Designing a nanobody against a DUF3168 domain-containing protein

A largely polar surface is a difficult thing to bind. Its amides, carboxylates and exposed backbone groups already form hydrogen bonds with water, and a binder has to compensate for the water it displaces. The site considered here, on a DUF3168 domain-containing protein from Lactobacillaceae, poses this problem across the end of a helix and the neighbouring strands and loops.

The target sequence, which may be one domain of the protein: MVYNVNVDVNRILKSISALRSVRSAYPDEITVFPMAVYQTRRSTYVRTGDNVETDTNWQIVIDIFIQEGSLTFIVDEVTDKFAQIGFEATVQQANQAGFNRAIITLIGVVDNTNNHVYQAH

The starting binder, a nanobody (VHH): DVQLVESGGGLVQPGGSLRLSCAASGRTSSSLSVGWFRQAPGKEREFIGAILWDVDLPYYALSEKGRFTISRDNSKNTLYLQMNSLRPEDTAVYYCAALRRGSRISAENIDYWGQGTLVTVSS

Here is the predicted structure of the unmutated complex.
């Protein structure tokens, strides 16, 4: 059974008090700041001869929008919390008219028998 | 090097409880996960659970729920396995094990093993 990483992503992001809104889909209009939108993608890392997916690659993309101030605190808190459970992060700054934006990409492999996150070779 | 010494094994009746300890010595670092495996007679070593040492976050094999709890002493050099509601099938040698962060947890990837402590559950 493939572990659903989305549960952890949502819980962790909602634990960050600086984020006023956490969503799994982009809204038509961005009216609440700071806001995070997350998307996840998965692919098979290990499938056994019995056709059981025992290990899954995950990519988590977190798009953070603020209207004023610095993204640094929020980005650091997000990256720290996900690193604590085994994901590795890359961060890009991306500006859009009227607000500042950071894109955090997290990668890891989940062992579905114990939910441990590790890194591919 | 890290050395791991288990203690607390022994004979216990079904339904009883036992707490195992693992004393870690040597060069421990924030990048180690430390945990428990067991090996019943005639079987391969089976993962029970581990703790991410630097953040004190435990995680468990999905097959192991509700009866066993992993914790760490505030001194940060001792790992515990609290075992409750013990059954005869829990009879095994229990091993403390350490592994560098970023590796998949399996017996083949363990960097350091303790010598084991025997737990026997019988009437």
């Amino acid at each position: 059974m493939v572990y659903n990483v989305n549960v952890d992503v949502n819980r962790i992001l909602k634990s960050i008090s600086a984020l006023r809104s956490v969503r799994s889909a982009y809204p038509d209009e961005i009216t609440v700041f700071p806001m995070a939108v997350y998307q996840t993608r998965r692919s098979t890392y290990v499938r056994t001869g019995d056709n059981v997916e025992t290990d899954t690659n995950w990519q988590i993309v977190i798009d953070i929008f603020i209207q004023e101030g610095s993204l640094t605190f929020i980005v650091d808190e997000v990256t720290d919390k996900f690193a604590q459970i085994g994901f590795e992060a890359t961060v890009q700054q991306a500006n859009q008219a009227g607000f500042n934006r950071a894109i955090i990409t997290l990668i890891g492999v989940v062992d579905n028998t114990n939910n441990h996150v590790y890194q591919a070779h | 090097d890290v050395q791991l010494v288990e203690s607390g094994g022994g004979l216990v009746q079904p339904g009883g409880s036992l707490r195992l300890s693992c004393a870690a010595s040597g060069r421990t670092s924030s990048s180690l996960s430390v945990g428990w495996f067991r090996q019943a007679p005639g079987k391969e070593r089976e993962f029970i659970g581990a703790i991410l040492w630097d953040v004190d976050l435990p995680y468990y094999a999905l097959s192991e729920k509700g009866r066993f709890t992993i914790s760490r002493d505030n001194s940060k050099n001792t790992l515990y396995l609290q075992m409750n509601s013990l059954r005869p099938e829990d009879t095994a040698v229990y091993y403390c094990a350490a592994l560098r962060r970023g590796s998949r947890i399996s017996a083949e990837n363990i960097d350091y093993w303790g010598q084991g402590t025997l737990v026997t559950v019988s009437s």

All structures and outcomes here are computed predictions of the interface and its quality, untested by experiment. Residues are numbered sequentially along each chain, not by an antibody scheme.

In the starting model, the binder's framework places Phe47 against target Asn114 and Leu62 against target Thr113. From the CDR2 loop, Val55 rests on target Gln84 and Tyr59 on target His116. The CDR3 loop reaches target Asp55, Asp111, His116, Tyr118 and Gln119. Every substitution is made in the binder, and each variant is compared with the parent sequence, meaning the best design up to that point.

1. Leu57Ile + Ser103Ile. Binder Leu57, in CDR2, grazes target Ile85, while Ser103, in CDR3, hydrogen-bonds through its backbone to target His116. The pair gives a predicted gain and becomes the parent sequence. Ile57 has no lasting contact with the target, and Ile103 trades the hydrogen bond for light contact with target His116 and Tyr118. A nonpolar side chain may suit these rings, but such faint contacts explain little, and neither substitution can be credited alone.

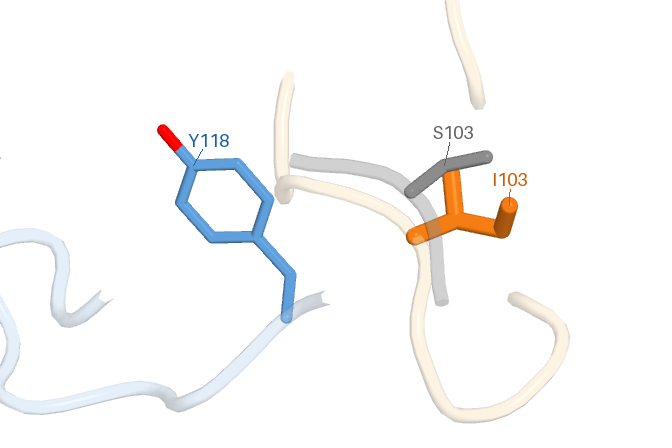
Ser103Ile beside target Tyr118, with the old side chain in gray, the new one in orange and the target in blue. In every panel, a dashed line is a polar contact in that particular model; the description keeps to bonds found in a majority of the models.

2. Ile103Arg. The isoleucine being replaced lies at the fringe of target His116 and Tyr118. Predicted binding is essentially unchanged, so the parent sequence keeps Ile103. Arginine brushes the same residues. Since a branched hydrocarbon and a long cation do about equally well, the position appears to tolerate quite different chemistry in this background.

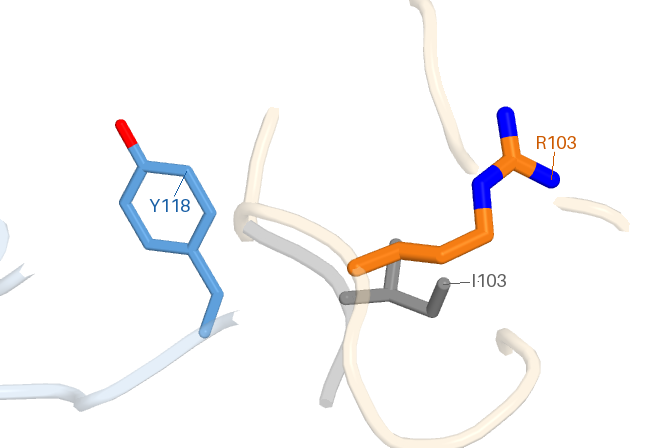
Ile103Arg next to target Tyr118.

3. Asp54Ser + Gly102Leu + Ile103Phe. Binder Asp54, in CDR2, has no persistent target contact. Gly102 shares a backbone-to-backbone hydrogen bond with target Gln119, and Ile103 skims target His116 and Tyr118. The result is a large predicted loss, and the variant is dropped. It cannot be placed reliably on the target, so its contacts are unknown. Adjacent bulky residues may crowd CDR3, although a role for Asp54 in shaping CDR2 cannot be excluded.

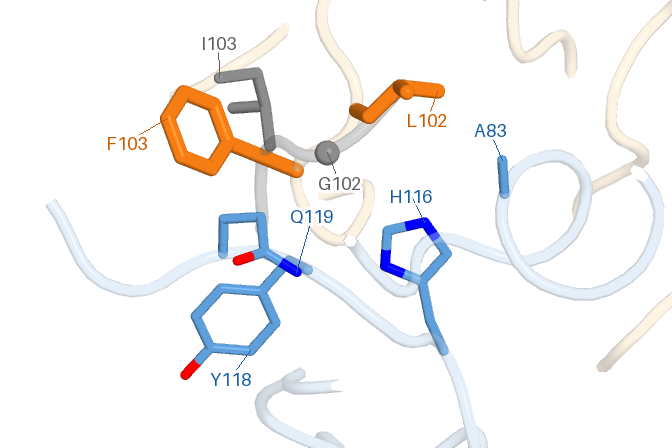
Gly102Leu + Ile103Phe overlaid on the parent pose, with target Ala83, His116, Tyr118 and Gln119.

4. Val34Met + Ile103Arg + Ile105Val. Binder Val34, in CDR1, does not steadily touch the target. In CDR3, Ile103 lightly meets target His116 and Tyr118, and Ile105 lies against His116. This variant is predicted to bind more tightly, and all three substitutions are carried forward. The contacts hardly change: Met34 stays off the target, Arg103 remains peripheral and Val105 still rests on target His116. Because Ile103Arg alone is neutral, the gain probably involves Met34, Val105 or the combination, for reasons the contacts do not reveal.

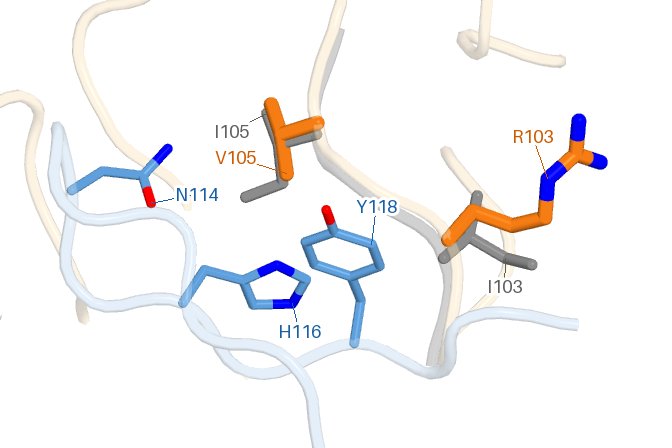
Ile105Val + Ile103Arg with target Asn114, His116 and Tyr118.

5. Gly102Val. This CDR3 glycine holds target Gln119 through a hydrogen bond between their backbones. Valine brings a predicted gain and enters the parent sequence. The bond to Gln119 survives, the backbone of binder Arg101 gains a hydrogen bond to target His116, and binder Val105 eases away from that histidine. Glycine allows many backbone conformations, whereas valine, branched at its beta carbon, allows few. The likely benefit is a loop held in a shape that suits hydrogen bonding, an example of how a side chain can act through its neighbours.

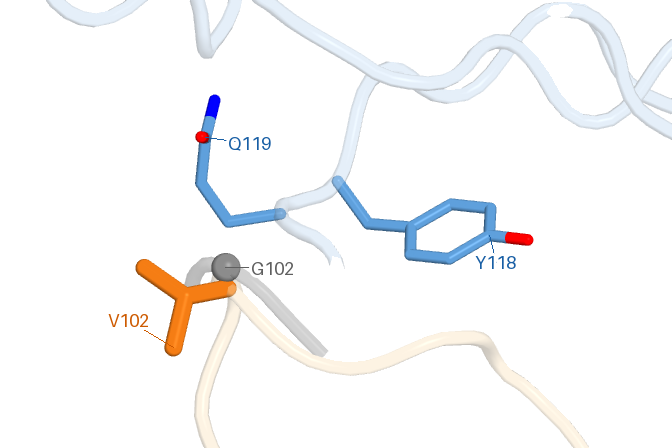
Gly102Val near target Tyr118 and Gln119.

6. Val102Gly + Arg103Ser + Arg104Met. Binder Val102 makes the backbone bond to target Gln119, and Arg103 grazes target His116 and Tyr118. Arg104 forms salt bridges with target Asp55 and Asp111 while leaning on Tyr118. The variant is predicted to bind far more weakly and is set aside. It adopts a different pose, with Gly102 just reaching target Asp80 and Gln84, and neither Ser103 nor Met104 keeping a stable contact. Neutral methionine cannot pair with carboxylates, which is a plausible cause, but the useful Val102 is removed at the same time.

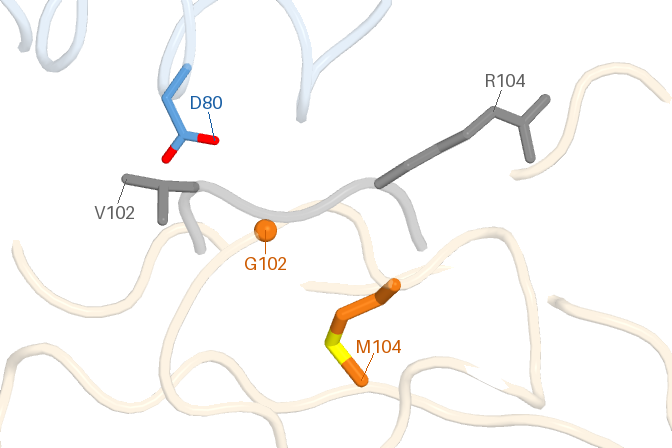
Val102Gly + Arg104Met near target Asp80, with the parent binder overlaid on the variant's pose.

7. Arg103Met. The arginine has only glancing contact with target His116 and Tyr118. Replacing it causes a large predicted loss, so Arg103 stays. Met103 makes no steady contact, the pose shifts, and binder Arg101 loses its hydrogen bonds to target Ala83, Gln84 and His116. A simple need for positive charge does not fit, because isoleucine matches arginine in variant 2. Position 103 may instead influence how the loop sits, perhaps more so now that valine is next to it.

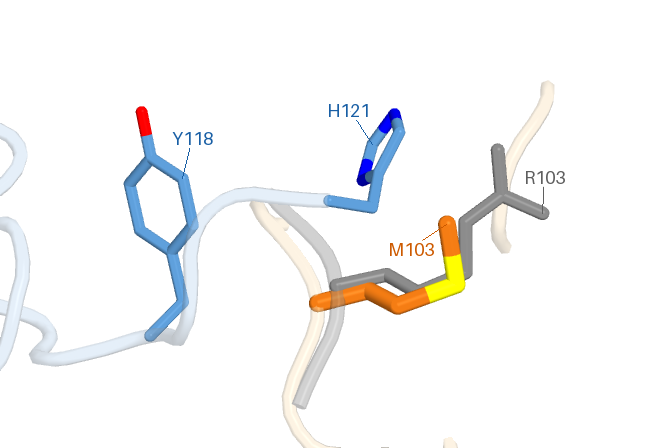
Arg103Met with target Tyr118 and His121.

8. Leu52Thr. Binder Leu52, in CDR2, sits just within reach of target Gln84 and His116. With threonine the nanobody is predicted to bind more weakly, and the parent sequence stands. Thr52 falls out of contact, binder Tyr59 no longer rests on target Asn114, and binder Arg101 loses its bond to the backbone of target Gln84. Leucine seems to support the surrounding contacts in a way that the shorter, more polar threonine cannot.

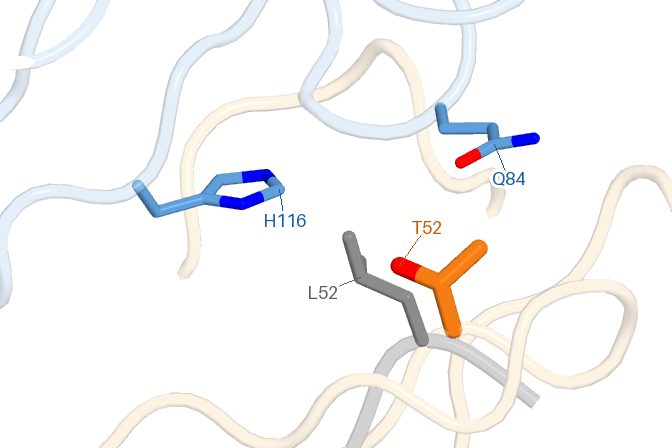
Leu52Thr with target Gln84 and His116.

9. Leu52Asn + Arg101Tyr + Val105Leu. Binder Leu52 brushes target Gln84 and His116, and Val105 brushes target Asp111, Asn114 and His116. Arg101 hydrogen-bonds to the backbone of target Ala83 and Gln84, and through its own backbone to His116. A large predicted loss rules this variant out, and no dependable pose emerges. Arginine can donate hydrogen bonds to the carbonyls exposed at a helix end, a pattern that a tyrosine hydroxyl is unlikely to reproduce. The other substitutions may contribute too, particularly as position 52 is sensitive by itself.

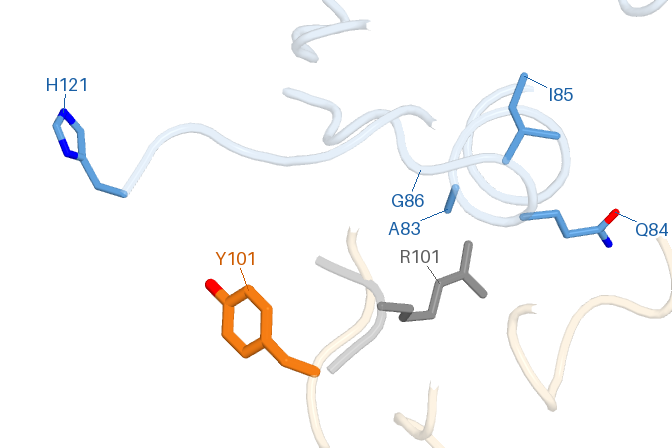
Arg101Tyr overlaid on the parent pose, with target Ala83, Gln84, Ile85, Gly86 and His121.

10. Tyr59Thr + Val102Asp. Binder Tyr59 lies against target Asn114 and His116, and Val102 bonds to the backbone of target Gln119. Predicted binding falls steeply, and neither substitution is kept. The model finds no trustworthy placement. Threonine offers much less packing surface than a ring, and aspartate adds negative charge to a loop that engages target carboxylates. Either could be responsible.

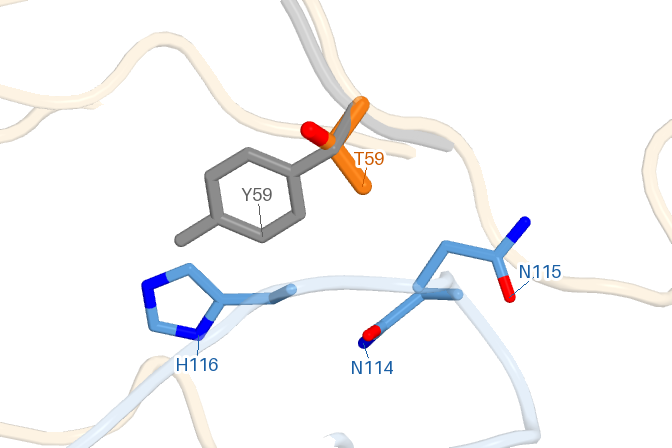
Tyr59Thr overlaid on the parent pose, with target Asn114, Asn115 and His116.

11. Tyr59Leu. Here the only change is to the tyrosine covering target Asn114 and His116. The outcome is a large predicted loss, so the parent sequence retains Tyr59. With no reliable pose there are no new contacts to read, but the effect belongs to this position alone. Hydrophobicity is apparently not enough: a flat aromatic ring probably fits against the target's planar amide and imidazole groups better than branched leucine does.

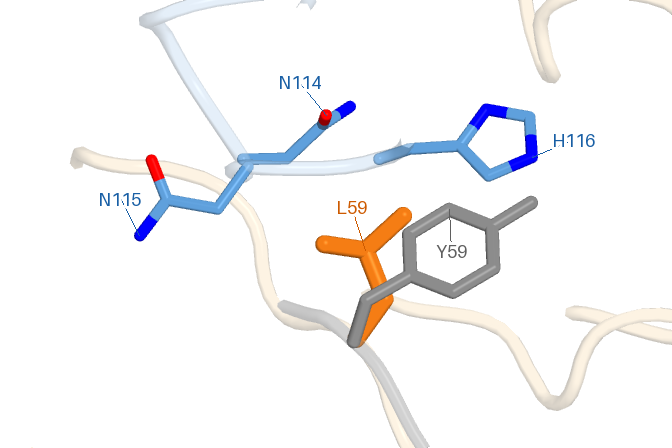
Tyr59Leu overlaid on the parent pose, beside target Asn114, Asn115 and His116.

12. Leu52Tyr + Tyr59Phe + Val102Ile. Binder Leu52 skims target Gln84 and His116, Tyr59 rests on target Asn114 and His116, and Val102 pairs with the backbone of target Gln119. Together the substitutions are predicted to weaken binding greatly, and they are discarded. Tyr52 packs against target His116 and hydrogen-bonds to it and to the backbone of target Val117. Phe59 preserves the ring contacts, while Ile102 only grazes Gln119, without the backbone bond. That lost bond or the missing Tyr59 hydroxyl may matter, but the contacts do not settle the cause. New hydrogen bonds at one position do not guarantee a better interface.

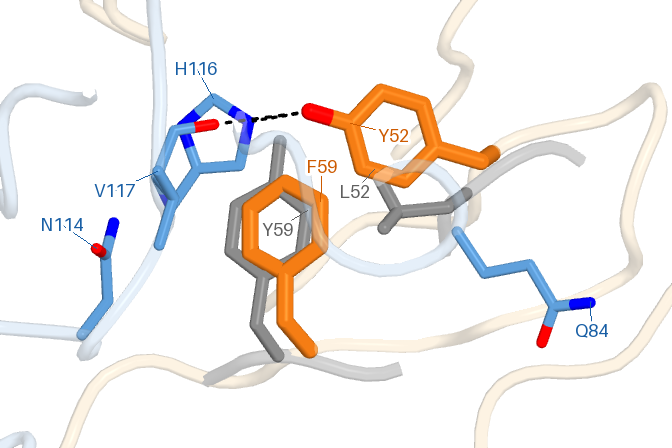
Leu52Tyr + Tyr59Phe with target Gln84, Asn114, His116 and Val117.

13. Val55Tyr + Arg104Leu. Binder Val55 sits against target Gln84, while Arg104 pairs with target Asp55 and Asp111 and lies on Tyr118. This variant is predicted to bind much more weakly, leaving the parent sequence in place. Its position on the target is unresolved. Leucine cannot form salt bridges, which suggests the same problem as in variant 6, though tyrosine may also be too large for position 55.

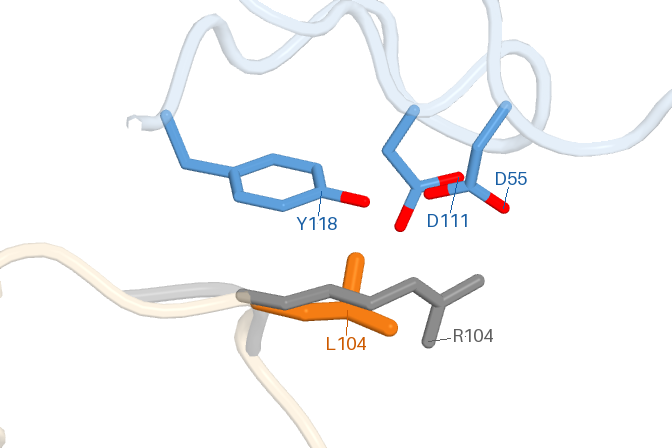
Arg104Leu overlaid on the parent pose, with target Asp55, Asp111 and Tyr118.

14. Ser33Leu + Val102Trp + Arg104His. Binder Ser33, in CDR1, lightly touches target His116. Val102 bonds to target Gln119, and Arg104 engages target Asp55, Asp111 and Tyr118. The predicted loss is large, and the variant is not retained. No credible pose is available to interpret. Histidine is shorter than arginine and mostly uncharged at neutral pH, so it is probably a poor partner for the aspartates. Added bulk at positions 33 and 102 could also interfere.

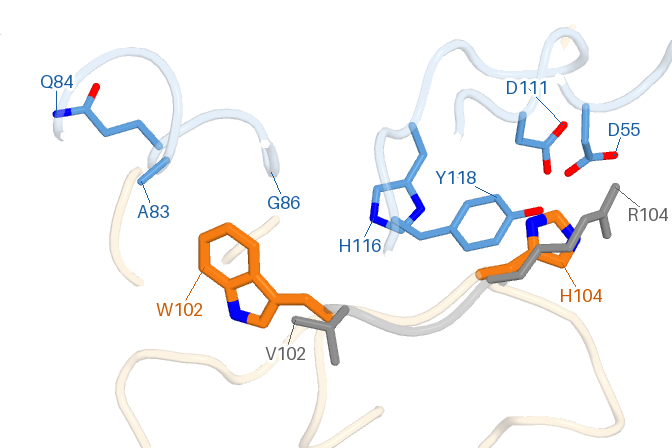
Val102Trp + Arg104His overlaid on the parent pose, with target Asp55, Ala83, Gln84, Gly86, Asp111, His116 and Tyr118.

15. Val55Thr + Tyr59Arg. Both positions belong to CDR2, where Val55 meets target Gln84 and Tyr59 meets target Asn114 and His116. The pair produces a large predicted loss and is rejected. The model cannot settle on a placement. Threonine keeps the shape of valine while adding a hydroxyl, and arginine puts a flexible cation where the ring was. Variant 11 makes the missing ring a likely cause, but the effect of Thr55 is not separated.

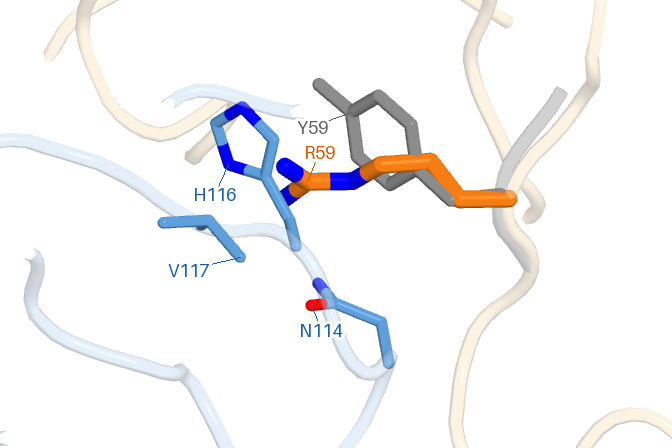
Tyr59Arg overlaid on the parent pose, with target Asn114, His116 and Val117.

The best design overall is variant 5, which differs from the start by Val34Met + Leu57Ile + Gly102Val + Ser103Arg + Ile105Val. It represents a large predicted gain over the starting nanobody, and its interface is modelled with moderate confidence.

Its sequence: DVQLVESGGGLVQPGGSLRLSCAASGRTSSSLSMGWFRQAPGKEREFIGAILWDVDIPYYALSEKGRFTISRDNSKNTLYLQMNSLRPEDTAVYYCAALRRVRRVSAENIDYWGQGTLVTVSS

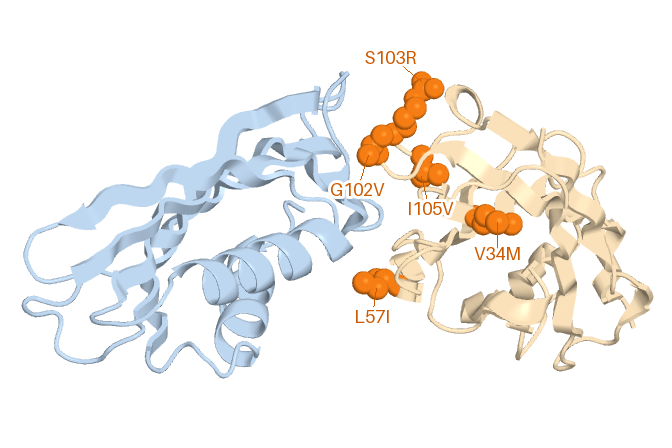
The whole final complex, with the target in pale blue, the binder in pale orange and the side chains that differ from the start as orange spheres.

Against this target, the predictions favor a CDR3 that supplies well-placed polar partners. Binder Arg101 donates hydrogen bonds to the backbone of target Ala83 and Gln84, and binder Arg104 offers a long cationic side chain to target Asp55 and Asp111 while resting on Tyr118. The case for both arginines comes from their contacts and from combined substitutions. Single substitutions support valine over glycine at position 102, where the backbone bonds to target Gln119, and arginine over methionine at 103.

Around that loop, the predictions favor tyrosine at binder position 59 against target Asn114 and His116, with leucine at 52 in support. The best model also keeps the compact Val55 on target Gln84, and framework Phe47 and Leu62 on target Asn114 and Thr113, respectively. The predictions argue against removing the ring at 59, putting a short polar residue at 52, or assuming that a lightly touching residue is free to change. With less certainty, since these substitutions come only in combination, they also discourage replacing the arginines at 101 and 104 or placing a larger or acidic side chain at 102.